Substitutions in a minibinder against a Bacillaceae polyketide cyclase

The binder covered a largely helical surface of the target, a polyketide cyclase from Bacillaceae, where methionine and isoleucine side chains lay among basic and polar residues and beside neighboring loops. All structures and binding outcomes described here were computed, not measured.

Target sequence: MVRFSNTLTIASDAKEIFQYLANIENYTVWNYAVKEISKVDFKEGKVGSKYQLLRNMGLQSFEEIEIIECLPNENLTFEASGNIFSYTMMYELEQQSQGTLLINKVEMKSSAKNRIMIKMMQNNIKKSVNKNLHVLKNILEKRGVVLV

Starting binder, 94 residues: DDEDSAAIRRKALALAAKAVRALLKDDEEEAERNVEVLQSFFESNSDDEDDLDEVVEDFFEVLFTYAEGDEDDAKRLFRKRIRKVSRKLRRRRR

Predicted structure:
Amino acid sequence: MVRFSNTLTIASDAKEIFQYLANIENYTVWNYAVKEISKVDFKEGKVGSKYQLLRNMGLQSFEEIEIIECLPNENLTFEASGNIFSYTMMYELEQQSQGTLLINKVEMKSSAKNRIMIKMMQNNIKKSVNKNLHVLKNILEKRGVVLV
Amino acid sequence: DDEDSAAIRRKALALAAKAVRALLKDDEEEAERNVEVLQSFFESNSDDEDDLDEVVEDFFEVLFTYAEGDEDDAKRLFRKRIRKVSRKLRRRRR
């Protein structure tokens, strides 16, 4: 099992960050190569809500996403099951005086066949996830700018 | 030193190719050994981290094709990738 985390500070309130993250359909805006997201089943409390996601990484990757934990302004966790990658994605938020600390923890799940491939790629995957988080940061920090 | 960086990239490429070749043969023990050697090499050469990550990226198409179960195409793509790299290395030795 491959596990890693990325941490960054976002100059935005935990509430704003959480609301953006909890809207999984926003993934098409900030997450690597996500082309389409479809809501499959919606649950009022979010937990158990299911989505289908298509990535185009030169090859098509289909992922089924289920929200498994949703603590407003504190934690969002989902599981993804895909034809290439399967993983647990955890976002933890800690409000601070100058913004919010975001910790993103990832656990990569793999078949016996793909275990070694994932191990070989783990630094590349970690860096790709970190790049996603920086796109997210830029989006959320631009929302805080009001010129009018 | 530019020559040291080129030598590091060449060694990383050889190690990565060895790991991918073992994966394509379904030799799990050799593939894991070769990945561990590659990772140790990256740790010893952390100043060149971005260049080393690019070496692994050169094999992504092969790795994803293998993961989808199209092993014959993955082997074909690997041979094509290795030929392309070998031509570049011969040109630089002049």

In the starting model, binder helices 1 and 2 enclosed target I116 and M120, while helix 3 lay along target M117, M121 and N124. Acidic binder residues paired with target K113, R115, K119 and K127. Each variant was compared with the parent sequence, meaning the best design up to that point. Substitutions always refer to the binder and came in pairs, so their individual contributions could only be inferred.

In the Q39H+E49R variant, predicted target binding was preserved. Q39, in helix 2, had hydrogen-bonded to the backbone of target K119; histidine bonded to the M120 backbone instead and rested against M120 and Q122. In helix 3, E49R gave up a salt bridge to target K127 and only grazed N123. That bridge may have been dispensable because binder D50 and D53 also paired with K127. The parent sequence was retained.

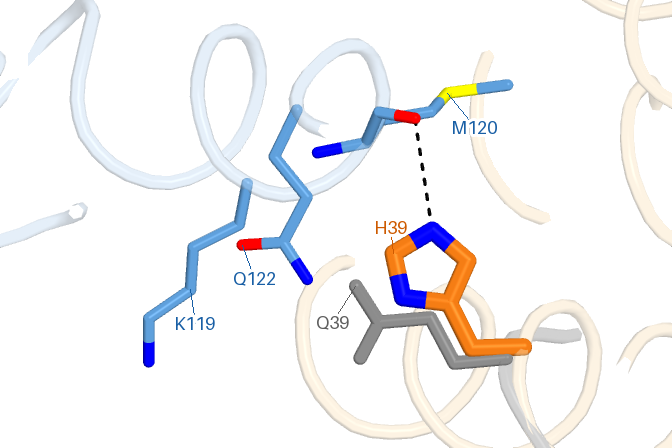
Binder Q39H is shown with target K119, M120 and Q122, with the old side chain gray, the new one orange and target residues blue. In every panel, a dashed line is a polar contact in that particular model; a bond that most other predictions lack is treated as absent in the text.

For D53L+E68V, the prediction was better binding. In helix 3, D53L exchanged a salt bridge to target K127 for packing against N123, N124 and K127, while keeping its backbone hydrogen bond to N124. Leucine plausibly suited the nonpolar portions of these side chains. Further along the helix, E68V placed a hydrophobic group instead of a charge against target I84. Binder L63 also gained contact with target M120. This variant became the parent sequence.

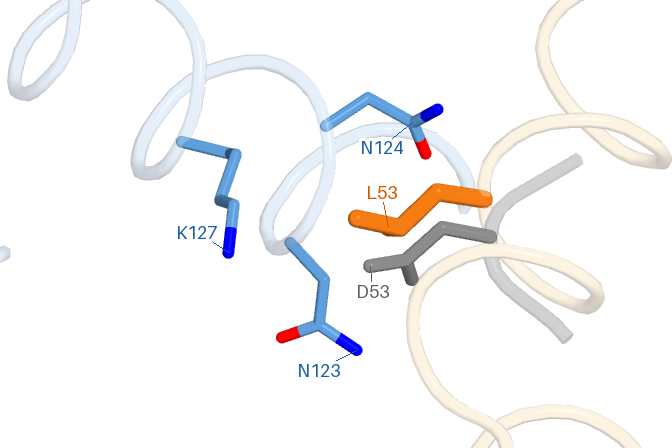
Binder D53L is shown with target N123, N124 and K127.

Binding-wise, the E57D+V68A variant was predicted to be impaired. Aspartate 57, in helix 3, formed a hydrogen bond to target N124, which glutamate had scarcely reached. Alanine 68, however, only brushed target L59 and I84, where valine had sat firmly against I84. Lost hydrophobic packing may have outweighed the new bond, and the pair was discarded.

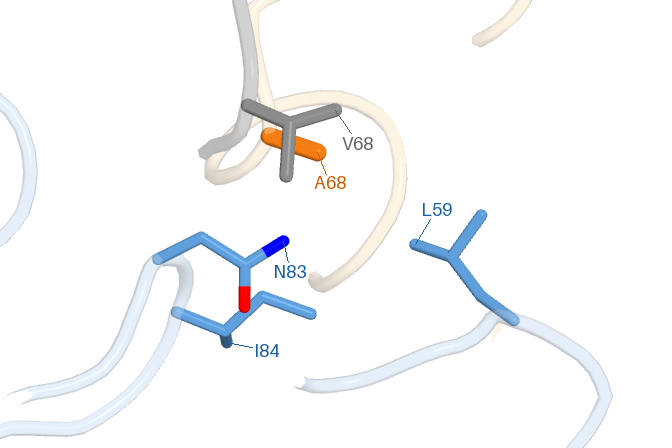
Binder V68A is shown with target L59, N83 and I84.

No appreciable effect on affinity was expected from S5A+F60G. Position 5, in helix 1, had no stable target contact with either residue. F60G, in helix 3, removed a ring that had lain against target M121 and N124, leaving marginal contact with M121. The ring thus appeared to offer little net benefit despite its contacts. The parent sequence was unchanged.

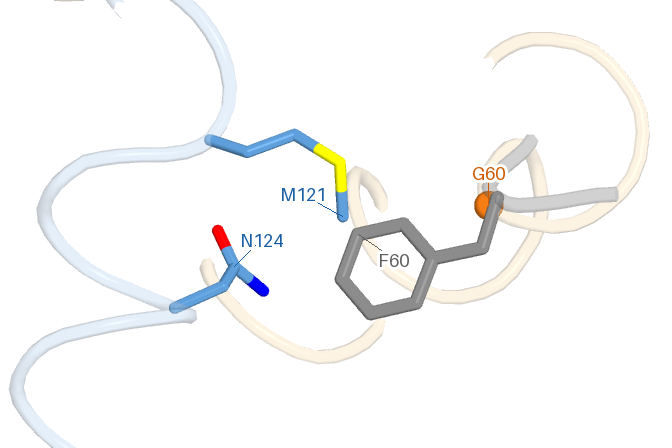
Binder F60G is shown with target M121 and N124.

For the V20T+Q39N variant, predicted affinity held roughly steady. The more polar threonine in helix 1 largely lost valine's contact with target M120. Asparagine 39 bonded to the backbone of target K119, replacing glutamine's bonds to the M120 backbone and N123. Together with Q39H, this suggested that position 39 tolerated several polar arrangements. Neither substitution was kept.

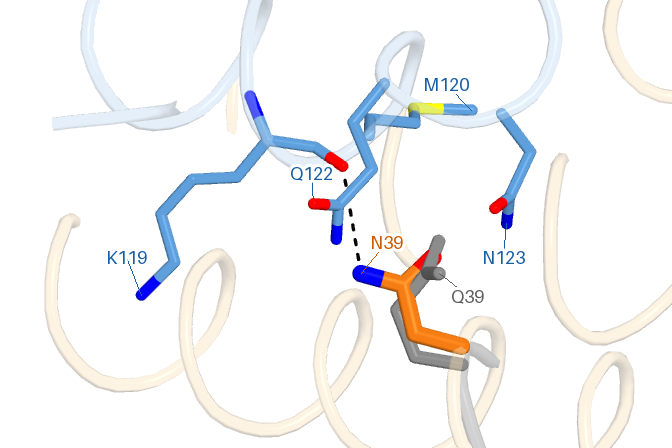
Binder Q39N is shown with target K119, M120, Q122 and N123.

Adding E36D+L63G to the binder was expected to weaken binding. Aspartate 36, in helix 2, maintained the salt bridge to target K119. Glycine 63, in helix 3, barely reached target M117, whereas leucine had bridged M117, M120 and M121. Leaving this methionine cluster uncovered was the likelier cause, possibly compounded by glycine's low helix propensity. The variant was rejected.

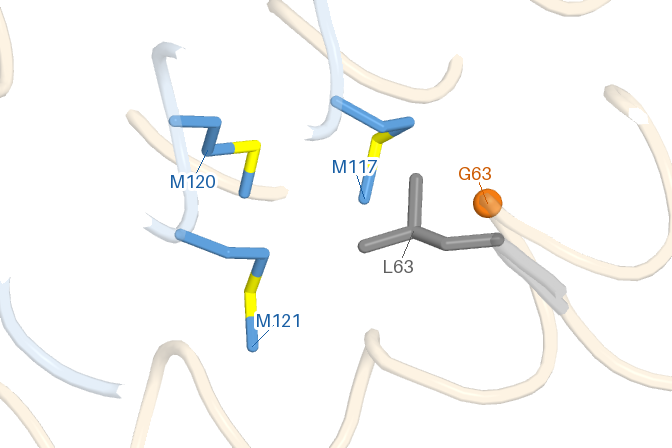
Binder L63G is shown with target M117, M120 and M121.

In the D26I+L53F variant, predicted binding was greatly diminished. D26 lay in a loop without stable target contact, while L53 had fitted against target N123, N124 and K127. The variant could not be placed reliably on the target, so no new contacts could explain the result. An oversized ring at 53 or a disturbed loop were both possible, and the parent sequence stood.

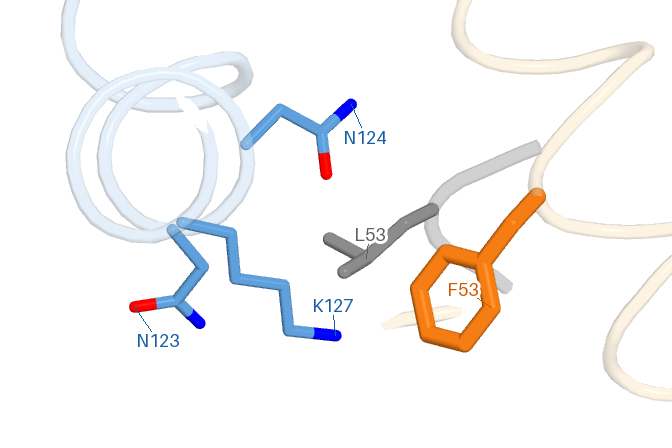
Binder L53F is shown with target N123, N124 and K127.

For F60V+L63F, the prediction was worse binding. Valine 60 made only slight contact with target M121. Phenylalanine 63 reached the same methionines as leucine, but neighboring binder F64 lost contact with target M121. Because glycine had been tolerated at 60, crowding by the ring at 63 was a reasonable explanation, although β-branched valine also suits helices poorly. The pair was not adopted.

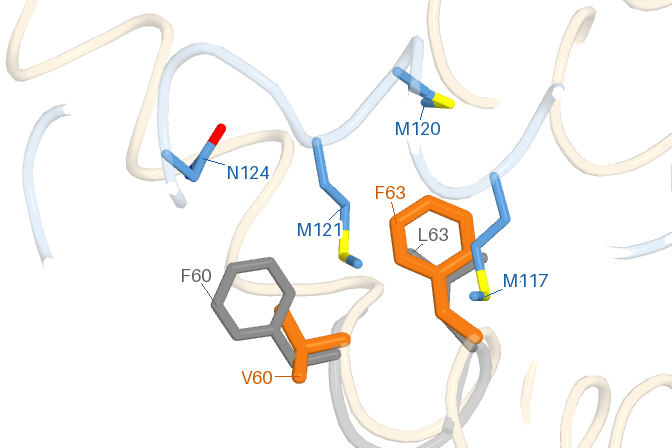
Binder L63F and F60V are shown with target M117, M120, M121 and N124.

Binding-wise, the A16W+L53Y variant was modelled as impaired. Tryptophan in helix 1 packed against target M120, which alanine had hardly reached, but binder L38 lost its own contact there. Tyrosine 53 retained target N124 and K127 but lost N123 and the backbone hydrogen bond. Both large rings may have disrupted the existing fit, and neither was retained.

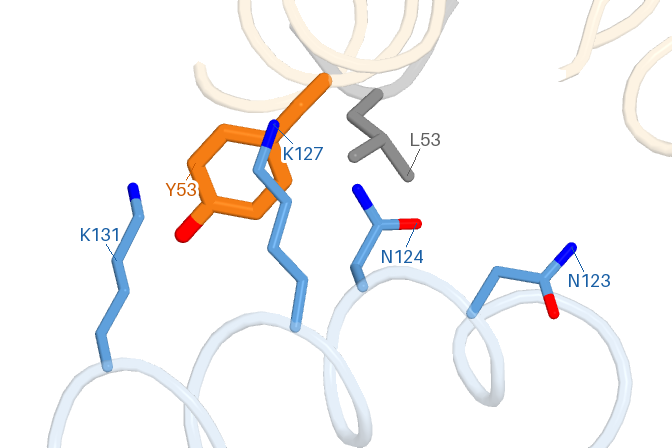
Binder L53Y is shown with target N123, N124, K127 and K131.

The expected effect of F60A+R93S on affinity was beneficial. Alanine 60 kept contact with target M121 while releasing N124, and binder V56 and F64 gained contacts with target M121 and M117, respectively. A small, helix-favoring residue may have let helix 3 settle more closely, without glycine's flexibility or valine's branching. Position 93, in the terminal loop, made no stable target contact before or after, though an indirect contribution remained possible. This variant became the parent sequence.

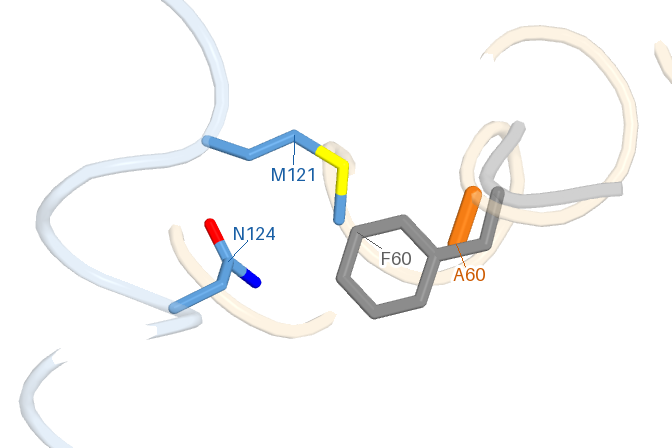
Binder F60A is shown with target M121 and N124.

For the E36K+A67L variant, predicted affinity declined. Charge reversal at 36 abolished the salt bridge to target K119. Leucine 67, in helix 3, turned glancing contacts with target K113, N114 and M117 into packing, but binder L63 lost target M120. Either the missing bridge or the added bulk could have been responsible. The variant was set aside.

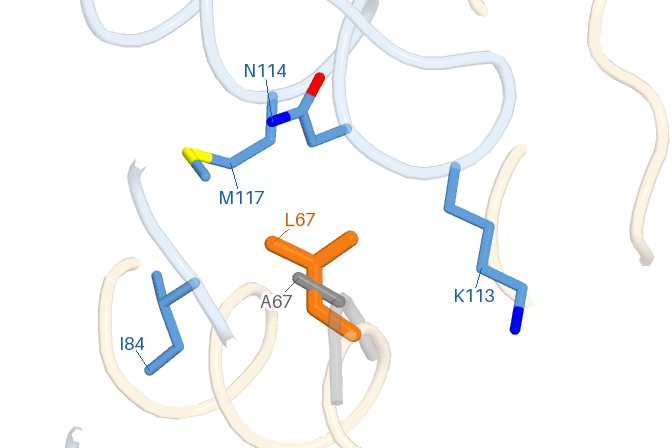
Binder A67L is shown with target I84, K113, N114 and M117.

Adding V20W+L53D was expected to make binding much weaker. Tryptophan 20 still contacted target M120, and aspartate 53 restored the K127 salt bridge at the expense of leucine's packing. Elsewhere, binder E28 lost its bridge to target R115, and F64 lost target L59 and M117. The result was consistent with a preference for leucine at 53, but tryptophan could also have shifted the interface. Both substitutions were dropped.

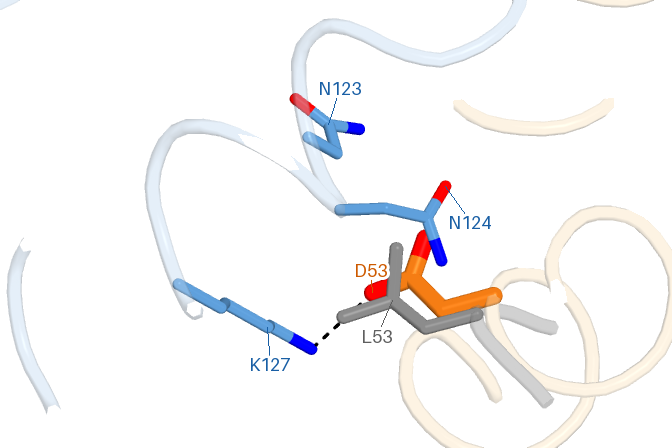
Binder L53D is shown with target N123, N124 and K127.

In the A16L+V68M variant, predicted binding was diminished. Leucine 16 reached target M120, but binder L38 and V56 lost that residue, and A60 lost target M121. As with A16W, enlargement seemed to displace existing packing. Methionine 68 kept target L59 and I84 but lacked the contact valine made with N83 in the current parent sequence, which was retained.

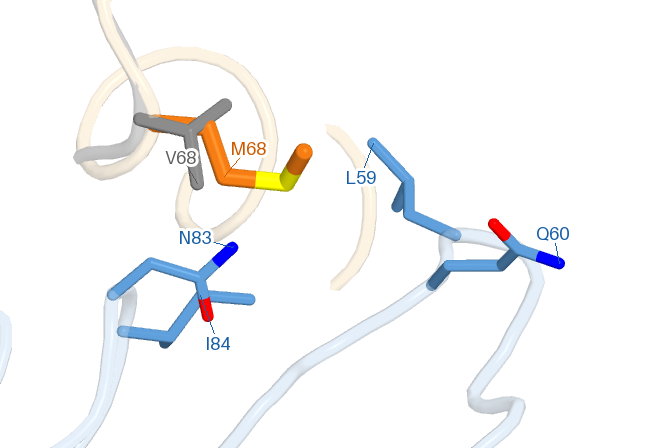
Binder V68M is shown with target L59, Q60, N83 and I84.

For E36R+L63Y, the prediction was far worse binding. Arginine 36, like lysine, lost the pairing with target K119. Tyrosine 63 contacted target M117 and M121 but no longer M120, and binder A60 and F64 lost methionine contacts as well. A bulky, hydroxyl-bearing ring probably fitted the cluster poorly, adding to the cost of charge reversal. The pair was rejected.

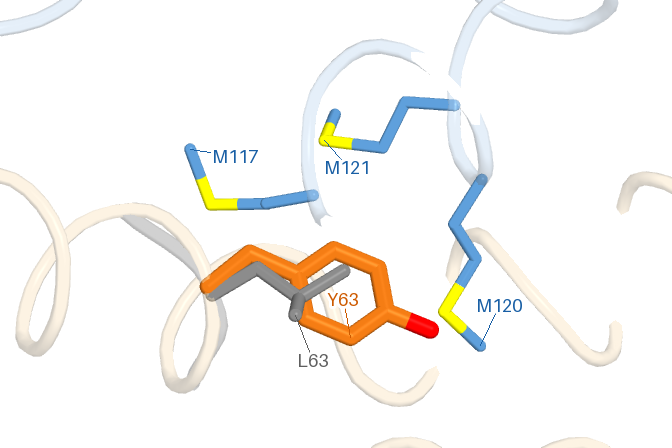
Binder L63Y is shown with target M117, M120 and M121.

Binding-wise, the F64R+E71R variant was predicted to be impaired. F64, in helix 3, had occupied a hydrophobic site formed by target M57, L59, I84, F85, M117 and M121. Arginine hydrogen-bonded to the M57 backbone but packed against only M57 and I84. In helix 4, E71R removed the salt bridge to target K113. Both losses plausibly contributed, and the parent sequence stood.

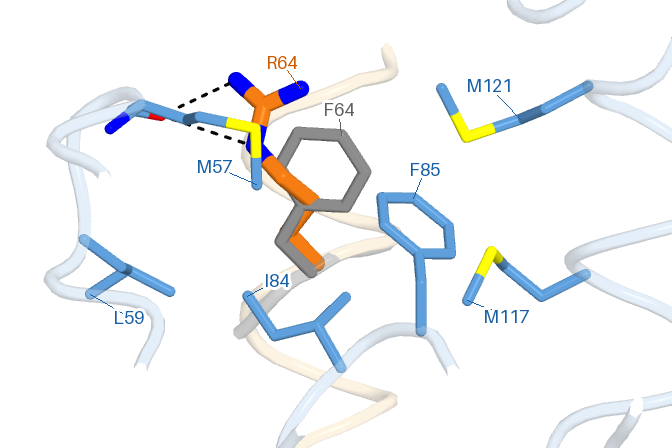
Binder F64R is shown with target M57, L59, I84, F85, M117 and M121.

The best design carried D53L+F60A+E68V+R93S. Its interface was modelled with confidence, and it was predicted to bind better than the starting binder.

Final sequence: DDEDSAAIRRKALALAAKAVRALLKDDEEEAERNVEVLQSFFESNSDDEDDLLEVVEDFAEVLFTYAVGDEDDAKRLFRKRIRKVSRKLRRRSR

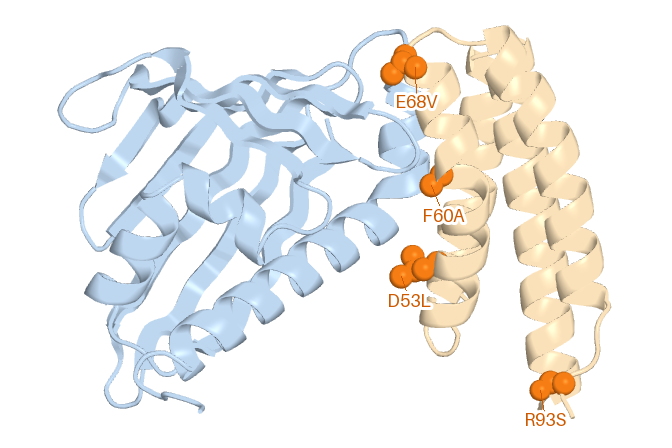
The final complex is shown with the target pale blue, the binder pale orange and side chains differing from the start as orange spheres.

Overall, the predictions favored closely fitted hydrophobic side chains along binder helix 3: leucine at 53 against target N123, N124 and K127, leucine at 63 on the methionine cluster, phenylalanine at 64 in the adjoining hydrophobic site, and valine at 68 against target L59, N83 and I84. Alanine was favored at 60 and left in place at 16 and 67. Binder V20, L23, A31, V35, L38 and V56 completed the cover over target I116 and M120. Acidic residues at binder 28, 32, 36, 50 and 71 matched the target's basic rim, whereas 39 and 49 appeared tolerant. Subject to the pairing of substitutions, the predictions argued against aromatic rings at 53 or 63, extra bulk at 16, 20 or 67, truncation at 63 or 68, and positive charge at 36, 64 or 71.